Minibinder variants against coiled-coil domain-containing protein 58

The starting design is a 63-residue minibinder: STEEEERYLVRLFREDVRRIRRYIRRNGGSSDEAAALAREVAKEVFEIRYGSLPESIFDAVTS

Its target is coiled-coil domain-containing protein 58, from Fungi incertae sedis: MAEEQTLNPNLCYNLTYFKDLMKGLRKIDDNIMLQMNTTNIHSEDSCATFFGQLSEAYKKREHTIQYCLKVMDEELAMKQKELHDDPDDYDVRDSIYTTESQRRMIHNELVVEDIVRDRSLKVFREKCRSHRIPKEFKKFLKREI

In silico complex, binder last:
Amino acid sequence: MAEEQTLNPNLCYNLTYFKDLMKGLRKIDDNIMLQMNTTNIHSEDSCATFFGQLSEAYKKREHTIQYCLKVMDEELAMKQKELHDDPDDYDVRDSIYTTESQRRMIHNELVVEDIVRDRSLKVFREKCRSHRIPKEFKKFLKREI
Amino acid sequence: STEEEERYLVRLFREDVRRIRRYIRRNGGSSDEAAALAREVAKEVFEIRYGSLPESIFDAVTS
Repeated sequence: MAEEQTLNPNLCYNLTYFKDLMKGLRKIDDNIMLQMNTTNIHSEDSCATFFGQLSEAYKKREHTIQYCLKVMDEELAMKQKELHDDPDDYDVRDSIYTTESQRRMIHNELVVEDIVRDRSLKVFREKCRSHRIPKEFKKFLKREI
Repeated sequence: STEEEERYLVRLFREDVRRIRRYIRRNGGSSDEAAALAREVAKEVFEIRYGSLPESIFDAVTS
């Protein structure tokens, strides 16, 4: 059994590390798309399996991004309180600016998700044309921006 | 042909850049900040989806 990585705040503070993690997680879509393109028989069971794999990959990436957005929001709330208590603290002001920049970069990964998911979803729909996507997953498969 | 495939990929990348710019404008920031952020995201998408294209295409599309 592959060891699952647990999320922690340190993941979110280093944008290079965060982006490298997301890049790795996005390669899962490439593997699924390869399997869909090399399979000659697209039964309902095979299509349900492919859908499940795509859905789990999307859920993991979505959870990772949302986790780090929450970490950034909690940091900002603490720093805004510190600034309110000492409005002339330039170190806190600079820290808020940096954290807001980090949050924007993490948040922008959602548009990358929209583009990446669109590619893998197009392949799935082409190969599994008769498979019905459950209604509760439509929002999750298509990024709401 | 290879030229036709390249033109198709360039069109797709332009569409992706428009989507990126729309997203970032909706999420605020100054015009200059939005442009810088959009270019950064576009570079990430370029590396992920359009790595076979020359870097000059990235510059031409995002200028």

Binder helices 1 and 2 lie against a helical stretch of the target. Helix 1 meets target H107, N108, V111 and I115, while helix 2 runs along target N108, V112, I115 and R119 and reaches target R26. All structures and outcomes here are computational estimates, not measurements. Residues belong to the binder unless marked as the target's.

1. Y23L and R26Y alter helix 1, where Y23 hydrogen-bonds to target H107 and touches target V111, and both residues meet target I145. The model says the pair weakens the interface. No reliable pose emerges, though leucine's lack of an aromatic ring may contribute.

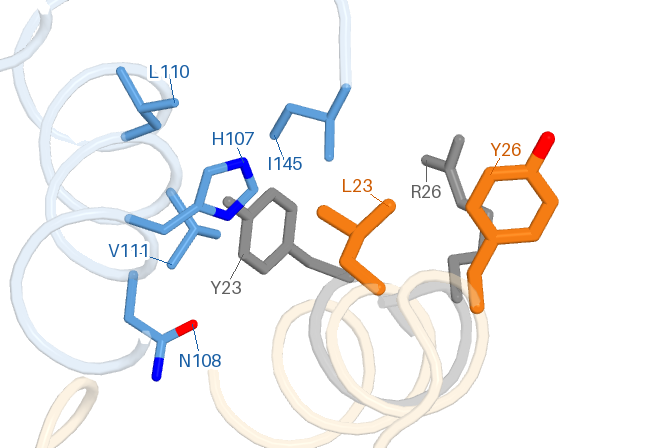
Y23L and R26Y are laid onto the earlier pose, with old side chains gray, new ones orange, and target residues including H107, V111 and I145 blue. Throughout, dashed lines are the polar contacts of just the one model drawn; a bond that most other predictions lack is treated as absent in the text.

2. D16V and R19N replace helix 1 residues that rest on target I115. The predicted verdict is a large loss. The mutant cannot be placed with confidence; the new, uncharged side chains may suit the charged surroundings of target I115 poorly.

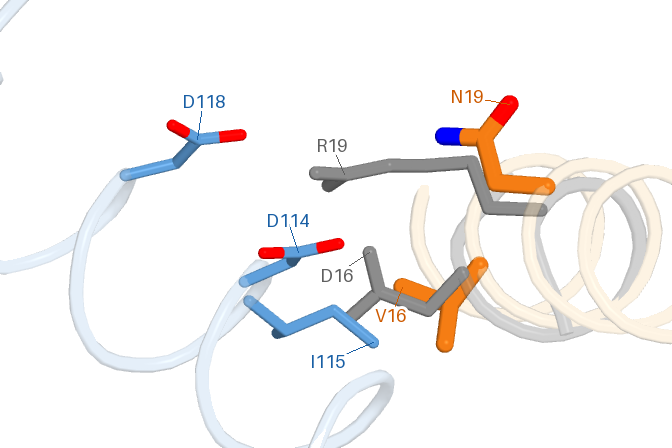
D16V and R19N are shown with target D114, I115 and D118.

3. G28Y adds a side chain at a helix 1 position without steady contact, and R49F replaces a helix 2 arginine that hydrogen-bonds to the target I115 backbone and lies against target R119. This mutant is predicted to bind more strongly and becomes the running best. Y28 rests on target R104 and hydrogen-bonds to target H107 and N108, while F49 covers target I115, V116 and R119. Added packing and relief of charge repulsion could both help.

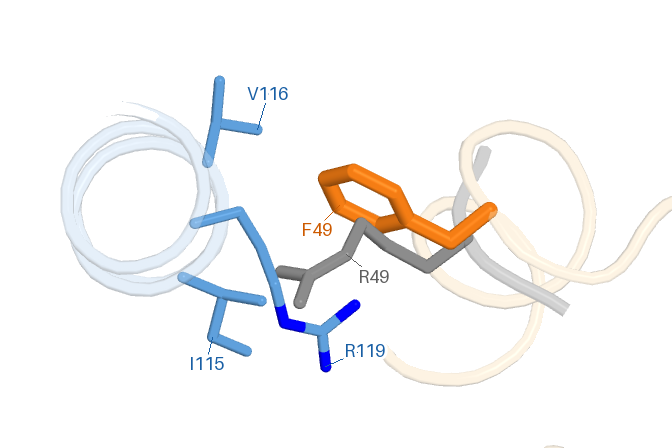
R49F is shown with target I115, V116 and R119.

4. D16W replaces an aspartate now salt-bridged to target R119, and Y28E replaces the ring beside target R104, H107 and N108. The modelled interface weakens. W16 still touches target I115 but cannot form the bridge, and E28 only grazes target H107. The pose shifts, and Y23 trades its hydrogen bond to target H107 for one to target D114. Either mutation could be responsible.

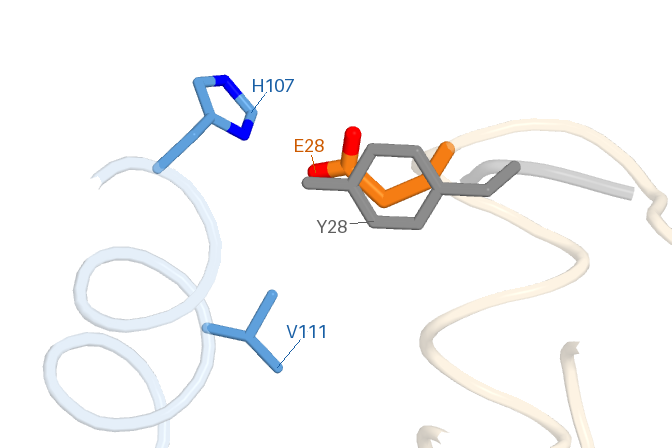
Y28E is shown near target H107 and V111, with the old binder laid onto the new pose.

5. E33W and E44Y alter helix 2, where E33 has no steady contact and E44 forms salt bridges with target K19 and R26. The computed result is a large loss. There is no dependable pose, but removing the acid from that basic patch is a likely cause.

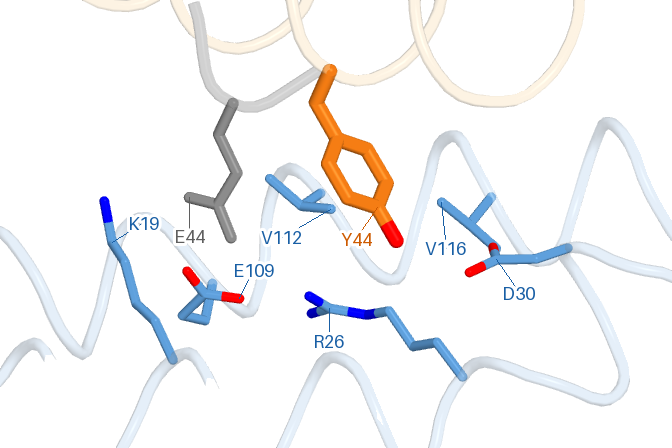
E44Y is shown with target K19, R26, E109 and V112.

6. E44Q neutralizes the same glutamate, while I48E puts an acid where isoleucine skims target R26, V112 and V116. This mutant is expected to bind far more weakly than the running best. Its placement is uncertain. Glutamine cannot form salt bridges, and an acid one turn along, near the target's valines, seems to be no substitute.

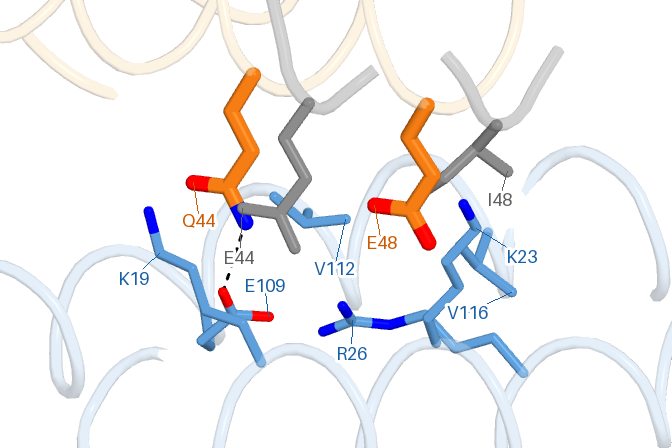
E44Q and I48E are shown with target K19, R26, V112 and V116.

7. D16R reverses the charge facing target R119, and I48A trims the isoleucine near target V112 and V116. The model says the interface weakens greatly. It offers no trustworthy pose, although replacing a salt bridge with repulsion between arginines would plausibly hurt.

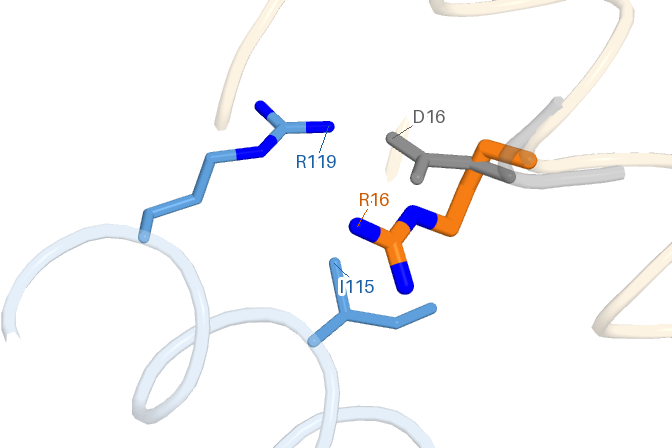
D16R is laid onto the earlier pose beside target I115 and R119.

8. I20E and I24T make helix 1 more polar where I20 sits on target I115 and I24 brushes target N108. The predicted verdict is a heavy loss. No clear binding arrangement emerges, possibly because burying a carboxylate against a hydrophobic surface is costly.

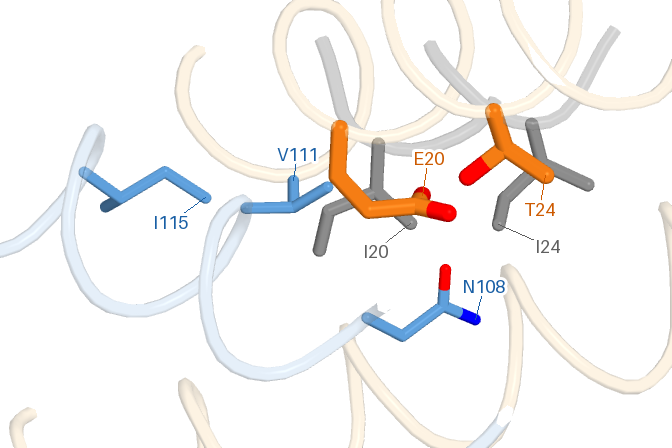
I20E and I24T are shown with target N108, V111 and I115.

9. Y23F removes the hydroxyl from a tyrosine that hydrogen-bonds to target H107, and Y28P replaces the tyrosine contacting target R104, H107 and N108. The mutant is predicted to bind far more strongly and becomes the running best. F23 nestles against target H107, L110 and V111, I20 gains contact with target V111, and P28 hardly reaches target R104. Better nonpolar packing around F23 is a reasonable explanation, though neither mutation is tested alone.

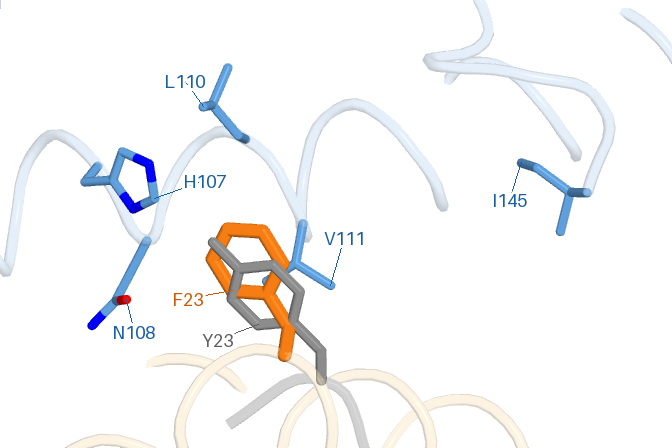
Y23F is shown with target H107, L110, V111 and I145.

10. F23H changes the ring lying on target H107, L110 and V111, and L37F enlarges a helix 2 residue touching target R104 and M105. In the model, the interface weakens. H23 meets target V111 and I145, and F37 keeps only target R104. The smaller, more polar histidine may fit this patch less well, but the lost contact with target M105 could also matter.

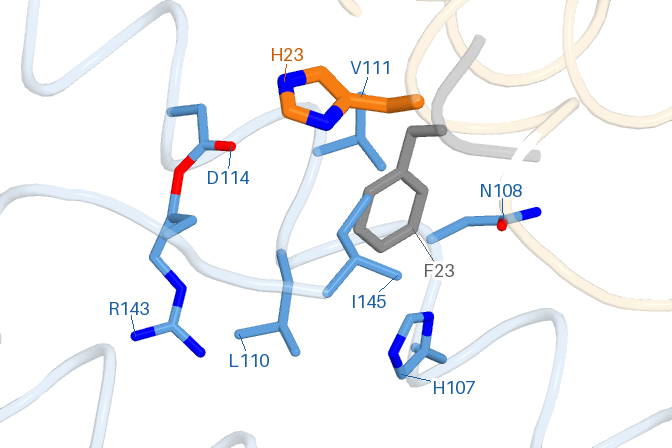
F23H is shown with target H107, L110, V111 and I145.

11. Y8L removes a hydrogen-bond partner of target K122, V41I enlarges the residue on target N108, and E44K reverses the charge facing target K19 and R26. The computed verdict is a large loss. With no reliable pose the cause stays open, but a lysine facing basic residues is the leading suspect.

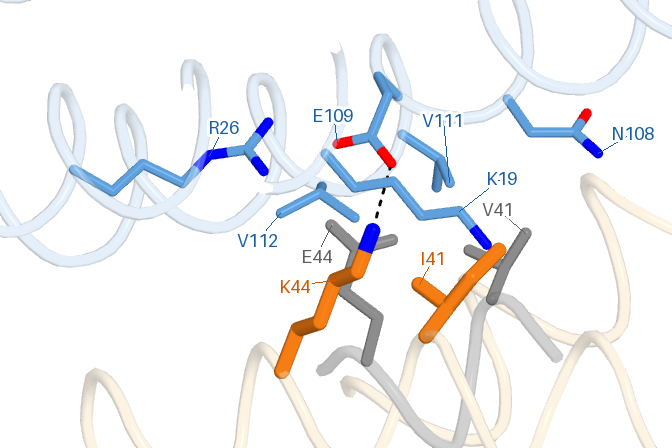
E44K and V41I are shown with target K19, R26, N108 and E109.

12. P28Y restores tyrosine where proline skims target R104, L37A shortens the leucine on target R104 and M105, and A42V changes a helix 2 position without steady contact. This mutant is a stronger binder in the prediction and becomes the running best. Y28 lies against target R104 and H107, hydrogen-bonding to the latter. A37 makes only glancing contact and V42 no steady contact, while E33 now leans on target R104. These gains may outweigh F23 slipping off target L110.

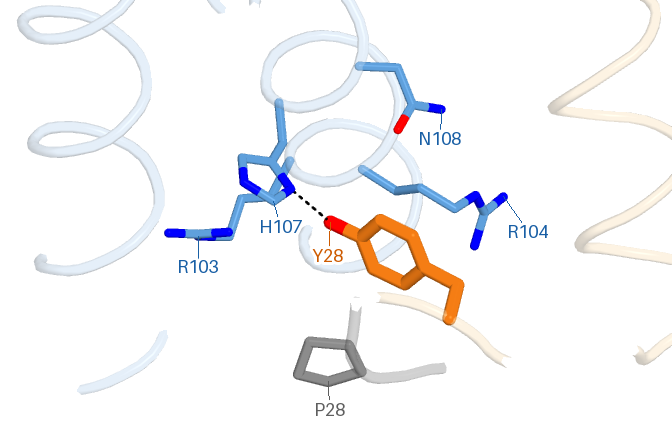
P28Y is shown with target R103, R104, H107 and N108.

13. Y28P removes the ring on target R104 and H107, and E33A removes a glutamate salt-bridged to target R104. The model says the pair weakens the interface. Both new residues scarcely reach that arginine, although F23 regains target L110. A looser hold on target R104 probably explains the loss, and proline may simply have been carried along by F23 in mutant 9.

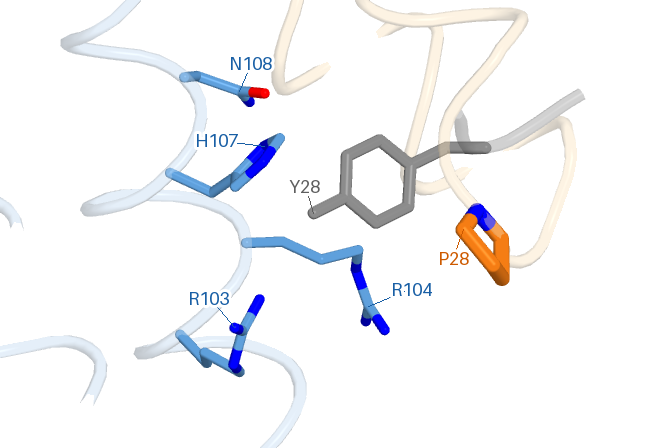
Y28P is shown with target R103, R104, H107 and N108.

14. V41L lengthens the residue on target N108, and E44V replaces the glutamate that pairs with target K19 and R26 and touches target V112. The predicted result is a large loss. L41 adds contact with target V111, but V44 has no steady partner. Elsewhere, D16 loses its bridge to target R119 and I20 leaves target I115. As in the other position 44 mutants, the missing acid is the likeliest cause.

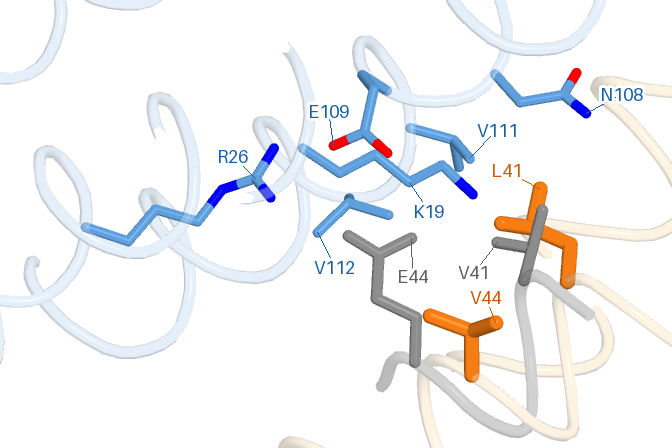
V41L and E44V are shown with target K19, R26, N108 and V111.

15. L12F enlarges a helix 1 residue grazing target R119, R19V replaces an arginine that lies along target D114 and I115 and pairs with target D118, and V45L extends the valine on target V112 and I115. The mutant is expected to bind more weakly than the running best. F12 settles on target R119, but V19 makes little contact, L45 misses target V112, and Y8 loses its hydrogen bond to target K122. The new packing apparently cannot cover these losses.

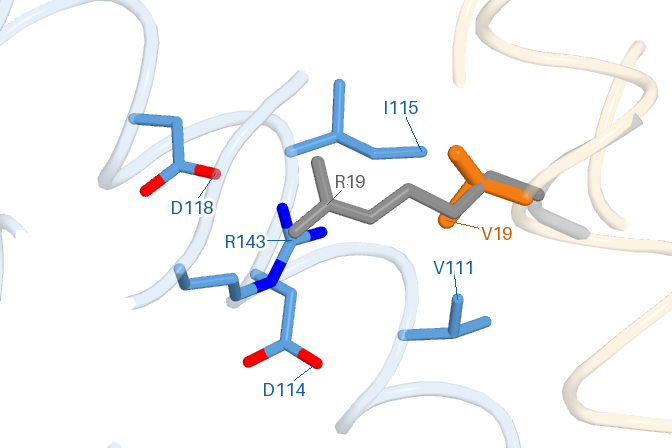
R19V is shown with target D114, I115, D118 and R143.

16. D16M replaces the aspartate paired with target R119, and F49V shrinks the residue spanning target I115, V116 and R119. The modelled interface weakens. M16 retains target I115 without the salt bridge, V49 reaches only target R119, and Y8 and Y50 lose hydrogen bonds to target K122 and R119, respectively. Lost charge pairing and reduced hydrophobic coverage may both contribute.

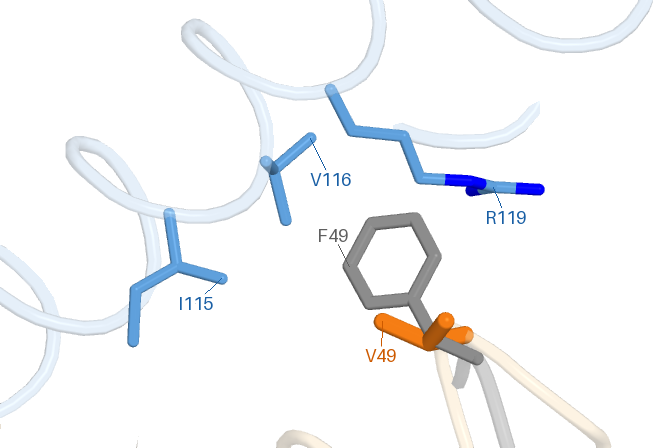
F49V is shown with target I115, V116 and R119.

The best design overall is mutant 12, which carries Y23F, G28Y, L37A, A42V and R49F relative to the start. It is predicted to bind far more strongly than the starting design, and its interface is modelled with confidence.

Its sequence is: STEEEERYLVRLFREDVRRIRRFIRRNYGSSDEAAAAAREVVKEVFEIFYGSLPESIFDAVTS

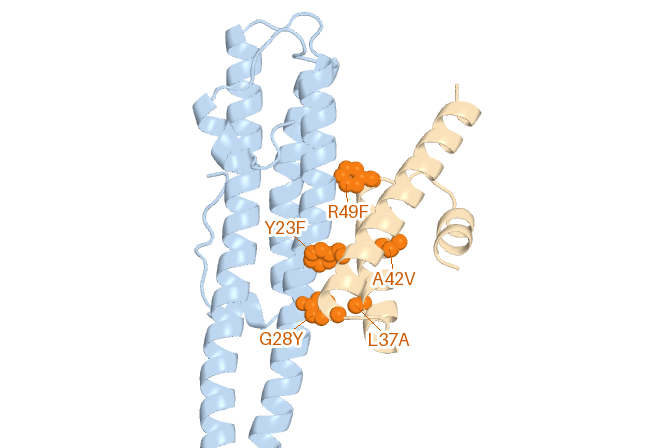
The final complex is shown with the target pale blue, the binder pale orange, and side chains that differ from the start as orange spheres.

The predictions favor a hydrophobic center over target V111, V112, I115 and V116, supplied by aliphatic side chains at binder positions 20 and 45 and phenylalanines at 23 and 49. At one end, they favor Y28 against target R104 and H107. Because every mutant combines mutations, these preferences for individual positions remain inferences.

Around that center, the predictions favor complementary charges: E44 for target K19 and R26, D16 for target R119, E33 for target R104, and R19 for target D118. The case for an acid at 44 is the most consistent, since every mutant lacking it suffers a large predicted loss. The predictions also argue against removing or reversing the other charges, placing acids at 20 or 48 beside the hydrophobic patch, and using smaller side chains at 23 or 49.